Antibody variants against a Bacillus MaoC-like protein

The target is a MaoC-like domain-containing protein from Bacillus, possibly just one domain of it. The binder is an antibody Fv, numbered sequentially along each chain.

Target sequence: MKTIEFIISEADIEAFAHVSGDFNPVHLDQEYAKVHGFPNRISHGLLTMGKVWSVLSSHFLKPNDLPYSYEMKFIAPVFVGDTVTLSINHVGDKWTIKGVCAKKPIINATILIKQ

Starting design: VH: EVQLQQSGPELVKPGASVKMSCKASGYTLTSNVMHWVKQKPGQGLEWIGYINFRIGAAKYNEKFKGKATLTSDKSSSTAYMELSSLTSEDSAVYYCARGWHARYWGQGTLVTVSA VL: DIVMTQSPATLSVTPGDRVSLSCRASQSIGNLLHWYRQKSHESPRLLIKYASRLESGIPSRFSGSGSGSDFTLSINSVEPEDVGVYYCQNLYTPPFTFGSGTKLEIK

The target's site is mostly helical. One stretch carries Glu10, Ala11, Glu14, Ala15 and His18, and another carries Glu31, Tyr32, Val35 and His36. Between them lie Pro25, Leu28 and the loop residues Phe23 and Asp29. All structures and outcomes here are computed, with effects on binding inferred from modelled complexes and never measured. Each variant is made from, and compared with, the best so far, called the working design.

Q: What happens with heavy-chain H101K plus light-chain N31D and R53T? Heavy-chain His101, in CDR-H3, hydrogen-bonds to target Asp29. Light-chain Asn31 grazes target Tyr32, and Arg53 rests on target Val35.

A: The variant scores level with the start and is not kept. Lys101 forms salt bridges with target Asp29 and Glu31, and Asp31 hydrogen-bonds to target Tyr32 and His36, while Thr53 loses Val35. Gains and losses may cancel.

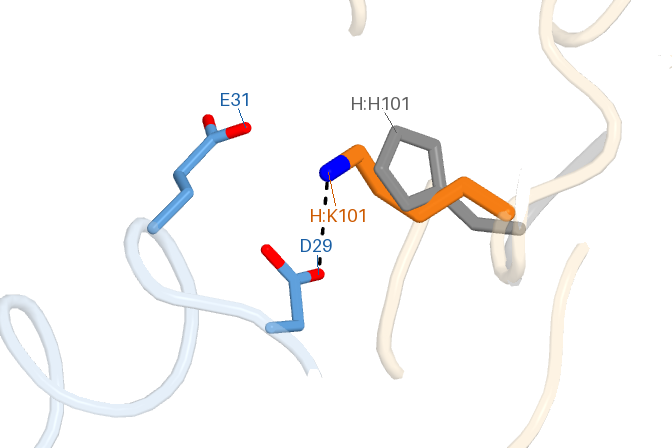
Heavy-chain H101K beside target Asp29 and Glu31, with the old side chain gray, the new one orange and target residues blue. Here and below, any dashes link polar atoms that lie close in one sampled model; only those that persist from model to model count as bonds in the text.

Q: How do heavy-chain H101K and light-chain N31D fare alongside light-chain L91G? Leu91, in CDR-L3, has no lasting contact with the target.

A: This is a better predicted binder and becomes the working design. Lys101 again bridges target Asp29 and Glu31, Asp31 hydrogen-bonds to target Tyr32, and Gly91 stays clear of the target. A positive charge plausibly suits the acidic pair, but no single mutation can be credited.

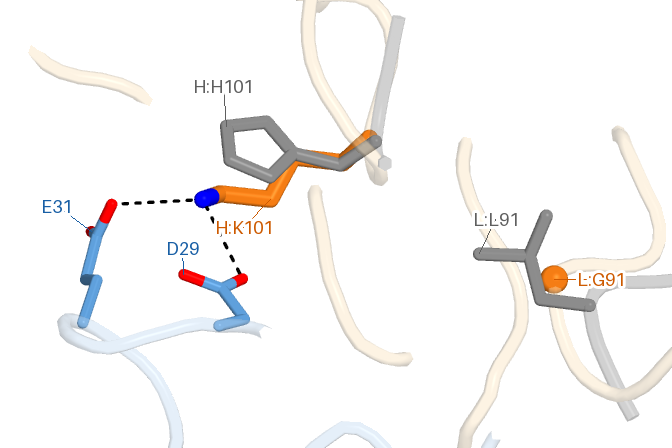
Heavy-chain H101K and light-chain L91G, with target Asp29 and Glu31.

Q: What does light-chain Y50T do? Tyr50, in CDR-L2, lies against target Pro25 and Tyr32 and hydrogen-bonds to target Asp29.

A: It scores below the working design. Thr50 retains only Tyr32, and light-chain Asp31 loses its hydrogen bond. Threonine has a hydroxyl but probably lacks the reach to span these partners.

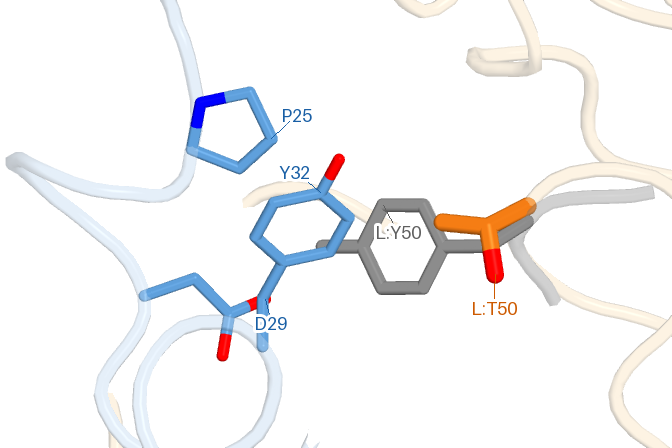
Light-chain Y50T, with target Pro25, Asp29 and Tyr32.

Q: What about heavy-chain A58G, in CDR-H2, where the alanine only brushes target His18?

A: The prediction hardly moves, and the working design stands. Glycine brushes His18 too, so the methyl group seems to contribute little.

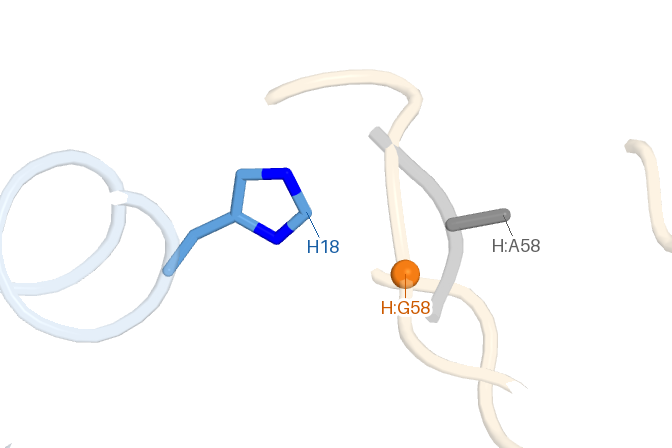
Heavy-chain A58G near target His18.

Q: How do heavy-chain N32L, K101L and R103K work together? Asn32, in CDR-H1, grazes target Glu14. In CDR-H3, Lys101 pairs with target Asp29 and Glu31, and Arg103 with Glu31.

A: They make a poorer predicted binder. Leu101 only skims Asp29, and neither Leu32 nor Lys103 holds a contact. Losing the CDR-H3 salt bridges is a likely cause, though the mutations are not tested singly.

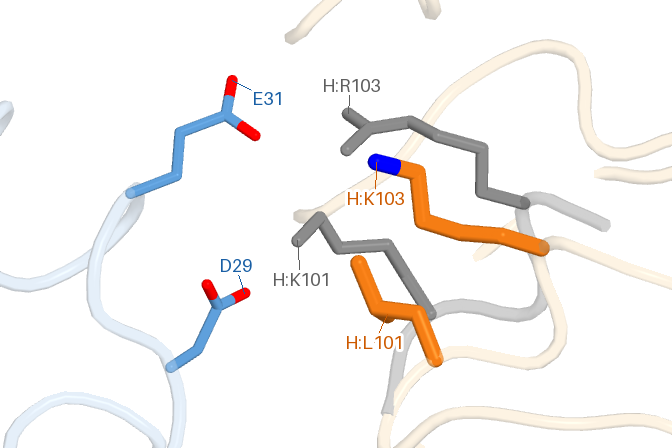
Heavy-chain K101L and R103K, with target Asp29 and Glu31.

Q: What follows from heavy-chain N32D, R54Y and A57H? Asn32 is at the edge of target Glu14. In CDR-H2, Arg54 covers target Ala11 and forms salt bridges with Glu10 and Glu14, while Ala57 touches target His18.

A: The combination scores below the working design. Tyr54 reaches only Ala11, His57 still meets His18, and Asp32 grazes Glu14. Removing a positive charge and adding a negative one probably suits these glutamates badly, though the blame cannot be divided.

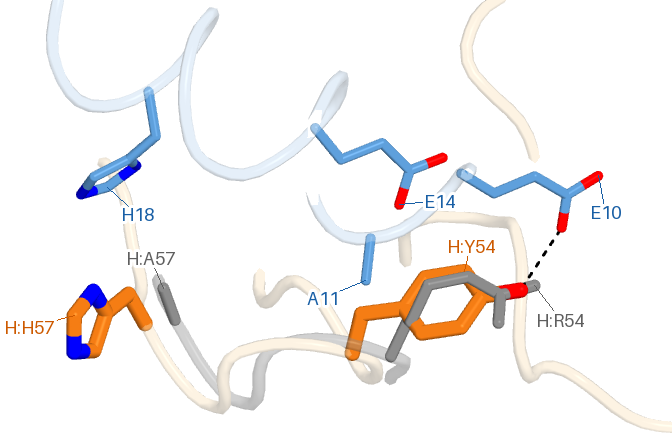
Heavy-chain R54Y and A57H, with target Glu10, Ala11, Glu14 and His18.

Q: What is the effect of light-chain R53K, in CDR-L2, where arginine rests on target Val35?

A: The score is much the same, and the mutation is not adopted. Lysine makes only glancing contact with Val35, while light-chain Asp31 settles against target Tyr32. The Val35 contact appears to matter little.

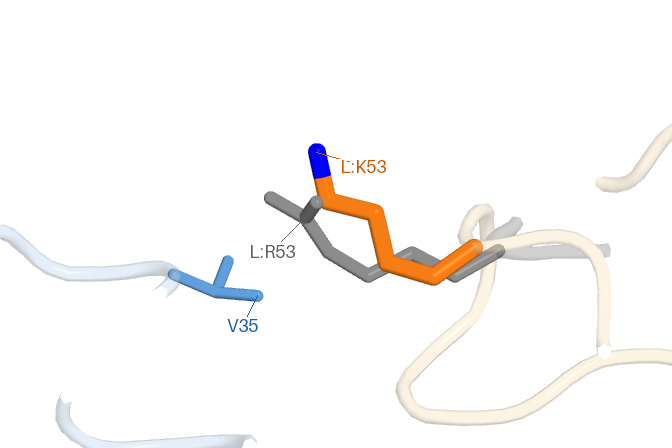
Light-chain R53K near target Val35.

Q: And heavy-chain I55K? Ile55, in CDR-H2, sits against target Ala11, Glu14 and Ala15.

A: The result is a poorer predicted binder. Lys55 keeps only Ala11. Heavy-chain Trp100 gains contact with Glu14, but Arg54 loses its Glu14 salt bridge and its packing on Glu10, and Ala57 leaves His18. The target's alanines probably favor a compact nonpolar partner, even with acids nearby.

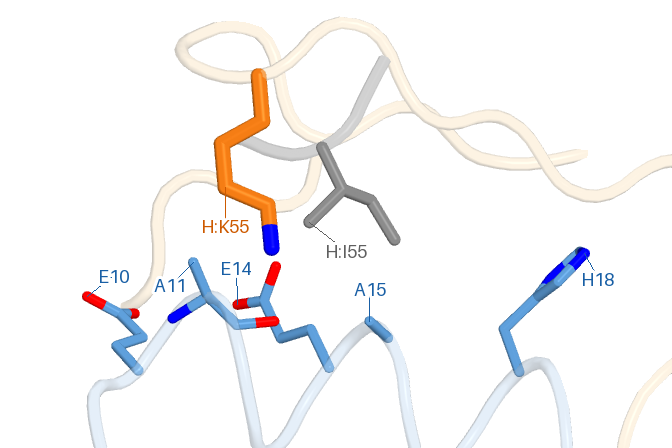
Heavy-chain I55K, with target Glu10, Ala11, Glu14, Ala15 and His18.

Q: What comes of heavy-chain N52R? Asn52, in CDR-H2, hydrogen-bonds to target Glu14.

A: It scores far below the working design. The complex cannot be placed with confidence, so its contacts are unknown. One possibility is that arginine, despite its complementary charge, is too long for this spot.

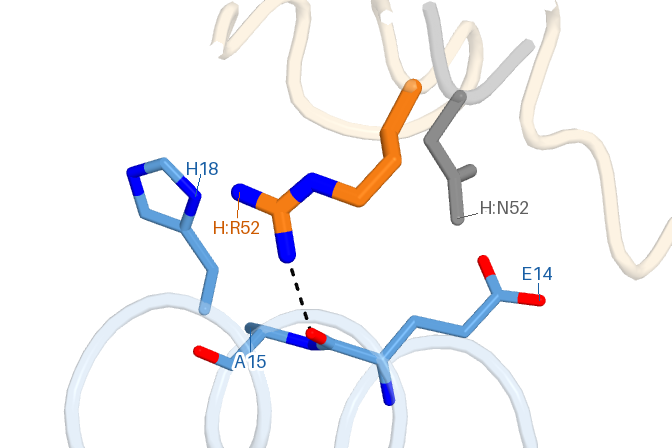
Heavy-chain N52R, with target Glu14, Ala15 and His18.

Q: What happens with light-chain Y50I, replacing the tyrosine that meets target Pro25, Asp29 and Tyr32?

A: Predicted binding is poorer. Ile50 touches only Tyr32, and heavy-chain Lys59 loses target Phe23, although light-chain Asp31 gains a hydrogen bond to target His36. As with threonine, a short branched side chain seems unable to replace the ring and its hydroxyl.

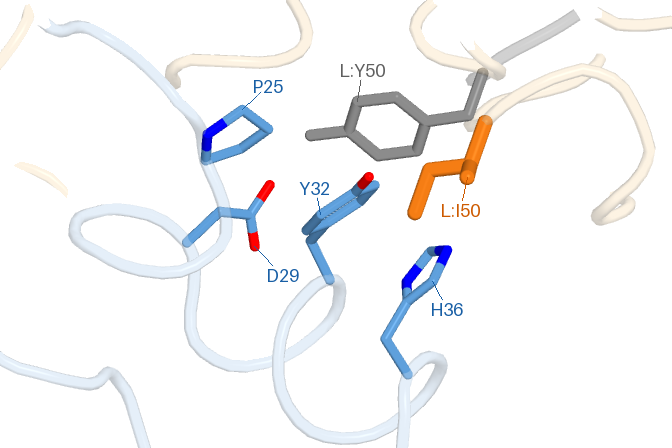
Light-chain Y50I, with target Pro25, Asp29, Tyr32 and His36.

Q: How do heavy-chain N52S, G56D and R103K fare? Asn52 hydrogen-bonds to target Glu14, Gly56 makes no regular contact, and Arg103 pairs with target Glu31.

A: They score on a par with the working design, which is retained. Ser52 preserves the hydrogen bond, Asp56 stays off the target, Lys103 loses the salt bridge, and heavy-chain Ala57 slips off target His18. This suggests that a small polar residue suffices at position 52 and that the Arg103 bridge is dispensable, unless the effects offset each other.

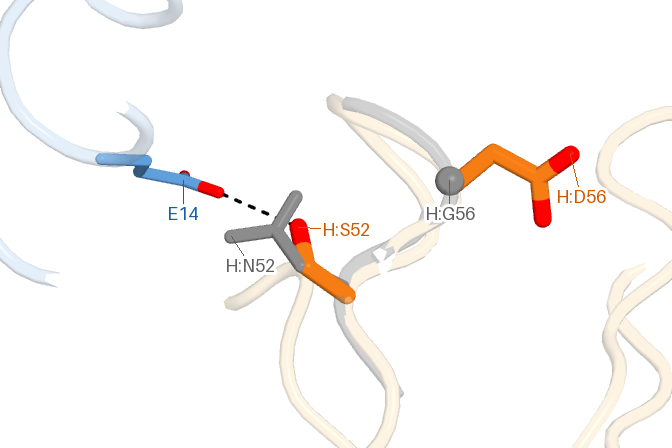
Heavy-chain N52S and G56D, with target Glu14.

Q: What does light-chain P94A do? Pro94, in CDR-L3, leans on target Phe23.

A: It scores above the working design and is carried forward. Ala94 only grazes Phe23, so contacts do not explain the gain. Removing proline's backbone constraint may let the loop settle differently.

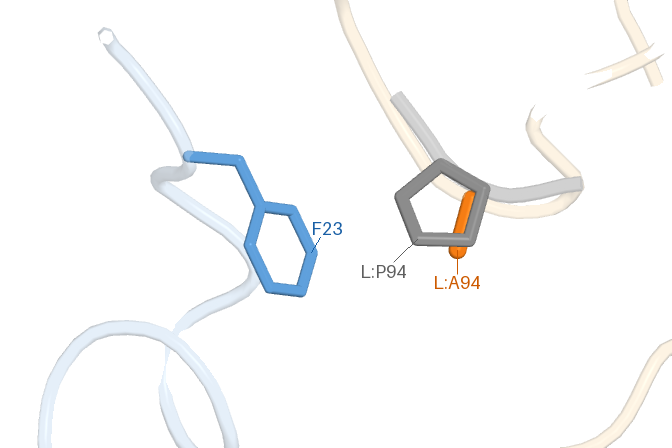
Light-chain P94A beside target Phe23.

Q: What about heavy-chain K59L? Lys59, in CDR-H2, lies along target His18 and Phe23 and hydrogen-bonds to the His18 backbone.

A: Predicted binding is essentially unchanged, so lysine stays. Leucine loses the hydrogen bond but touches both residues, suggesting that nonpolar contact does much of the work here.

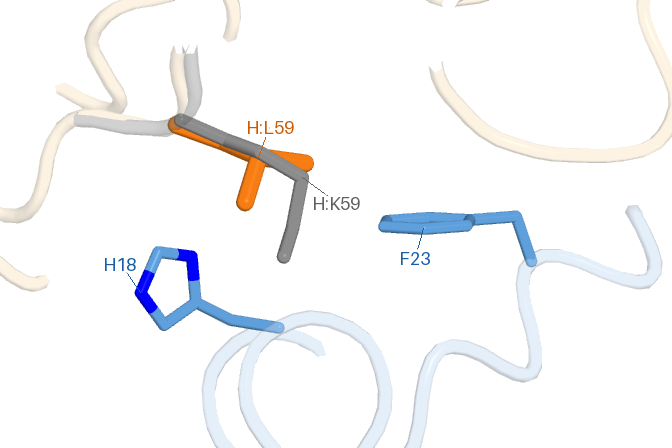
Heavy-chain K59L, with target His18 and Phe23.

Q: What is the effect of light-chain L32V? Leu32, in CDR-L1, contacts target Pro25 and Tyr32.

A: This variant is a better predicted binder and becomes the working design. Val32 keeps Pro25 and releases Tyr32, against which light-chain Asp31 now packs. The smaller side chain may ease crowding, since that Asp31 contact also appears in variants that bring no gain.

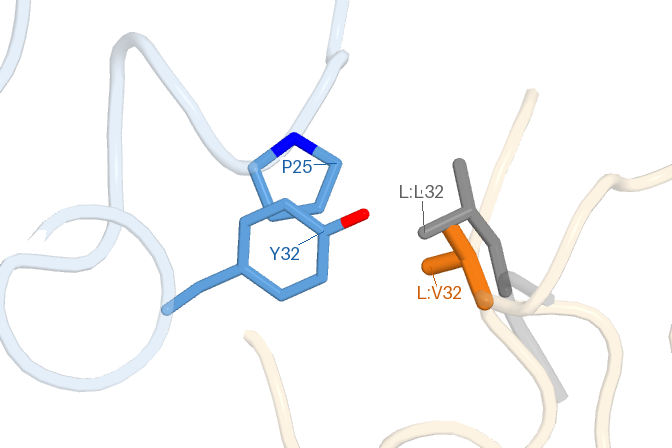
Light-chain L32V, with target Pro25 and Tyr32.

Q: And light-chain R53I, at the arginine lying on target Val35?

A: It scores about even and is not kept. Isoleucine maintains the contact, and light-chain Asp31 gains a hydrogen bond to target His36. Position 53 appears to need no charge.

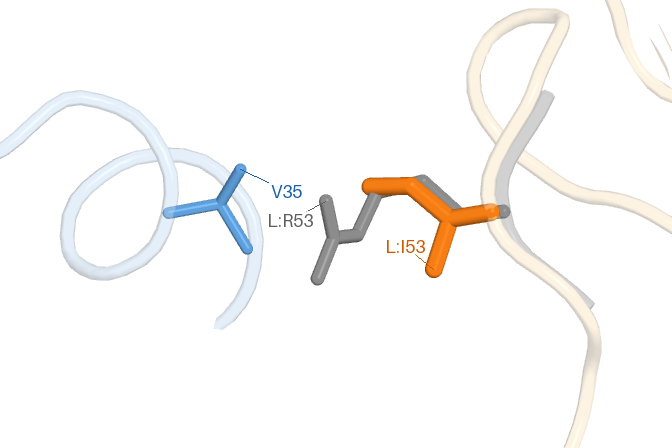
Light-chain R53I beside target Val35.

The best design overall carries heavy-chain H101K and light-chain N31D, L32V, L91G and P94A. It is a far better predicted binder than the start, with a confidently modelled interface.

Final design: VH: EVQLQQSGPELVKPGASVKMSCKASGYTLTSNVMHWVKQKPGQGLEWIGYINFRIGAAKYNEKFKGKATLTSDKSSSTAYMELSSLTSEDSAVYYCARGWKARYWGQGTLVTVSA VL: DIVMTQSPATLSVTPGDRVSLSCRASQSIGDVLHWYRQKSHESPRLLIKYASRLESGIPSRFSGSGSGSDFTLSINSVEPEDVGVYYCQNGYTAPFTFGSGTKLEIK

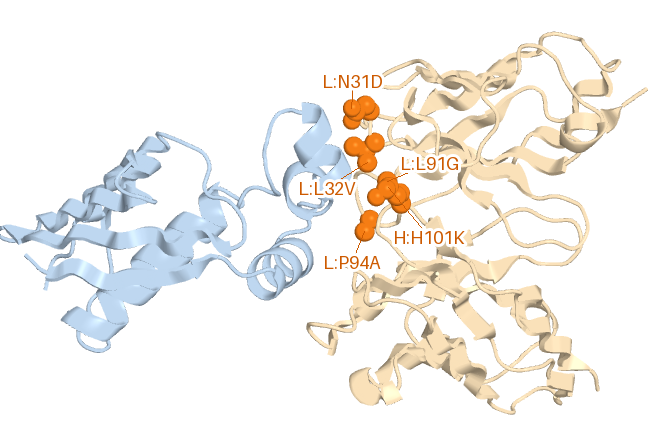
The whole final complex, with the target pale blue, the binder pale orange and side chains that differ from the start as orange spheres.

For this target, the predictions favor positive charges facing both acidic patches: heavy-chain Arg54 at target Glu10 and Glu14, and heavy-chain Lys101 at target Asp29 and Glu31, though both are changed only in combinations. They favor a small hydrogen-bonding residue at heavy-chain 52, a nonpolar one at heavy-chain 55, and tyrosine at light-chain 50. Heavy-chain Tyr50 and Trp100 and light-chain Phe96 surround target Phe23 with aromatic rings, but go untested.

Smaller side chains are preferred at light-chain 32 and 94, valine and alanine respectively, while light-chain 53 and heavy-chain 58 and 59 tolerate the changes tried. The predictions argue against shortening light-chain Tyr50, stripping the positive charges opposite the acids, or putting a long basic residue at heavy-chain 52 or 55 just because a glutamate is near.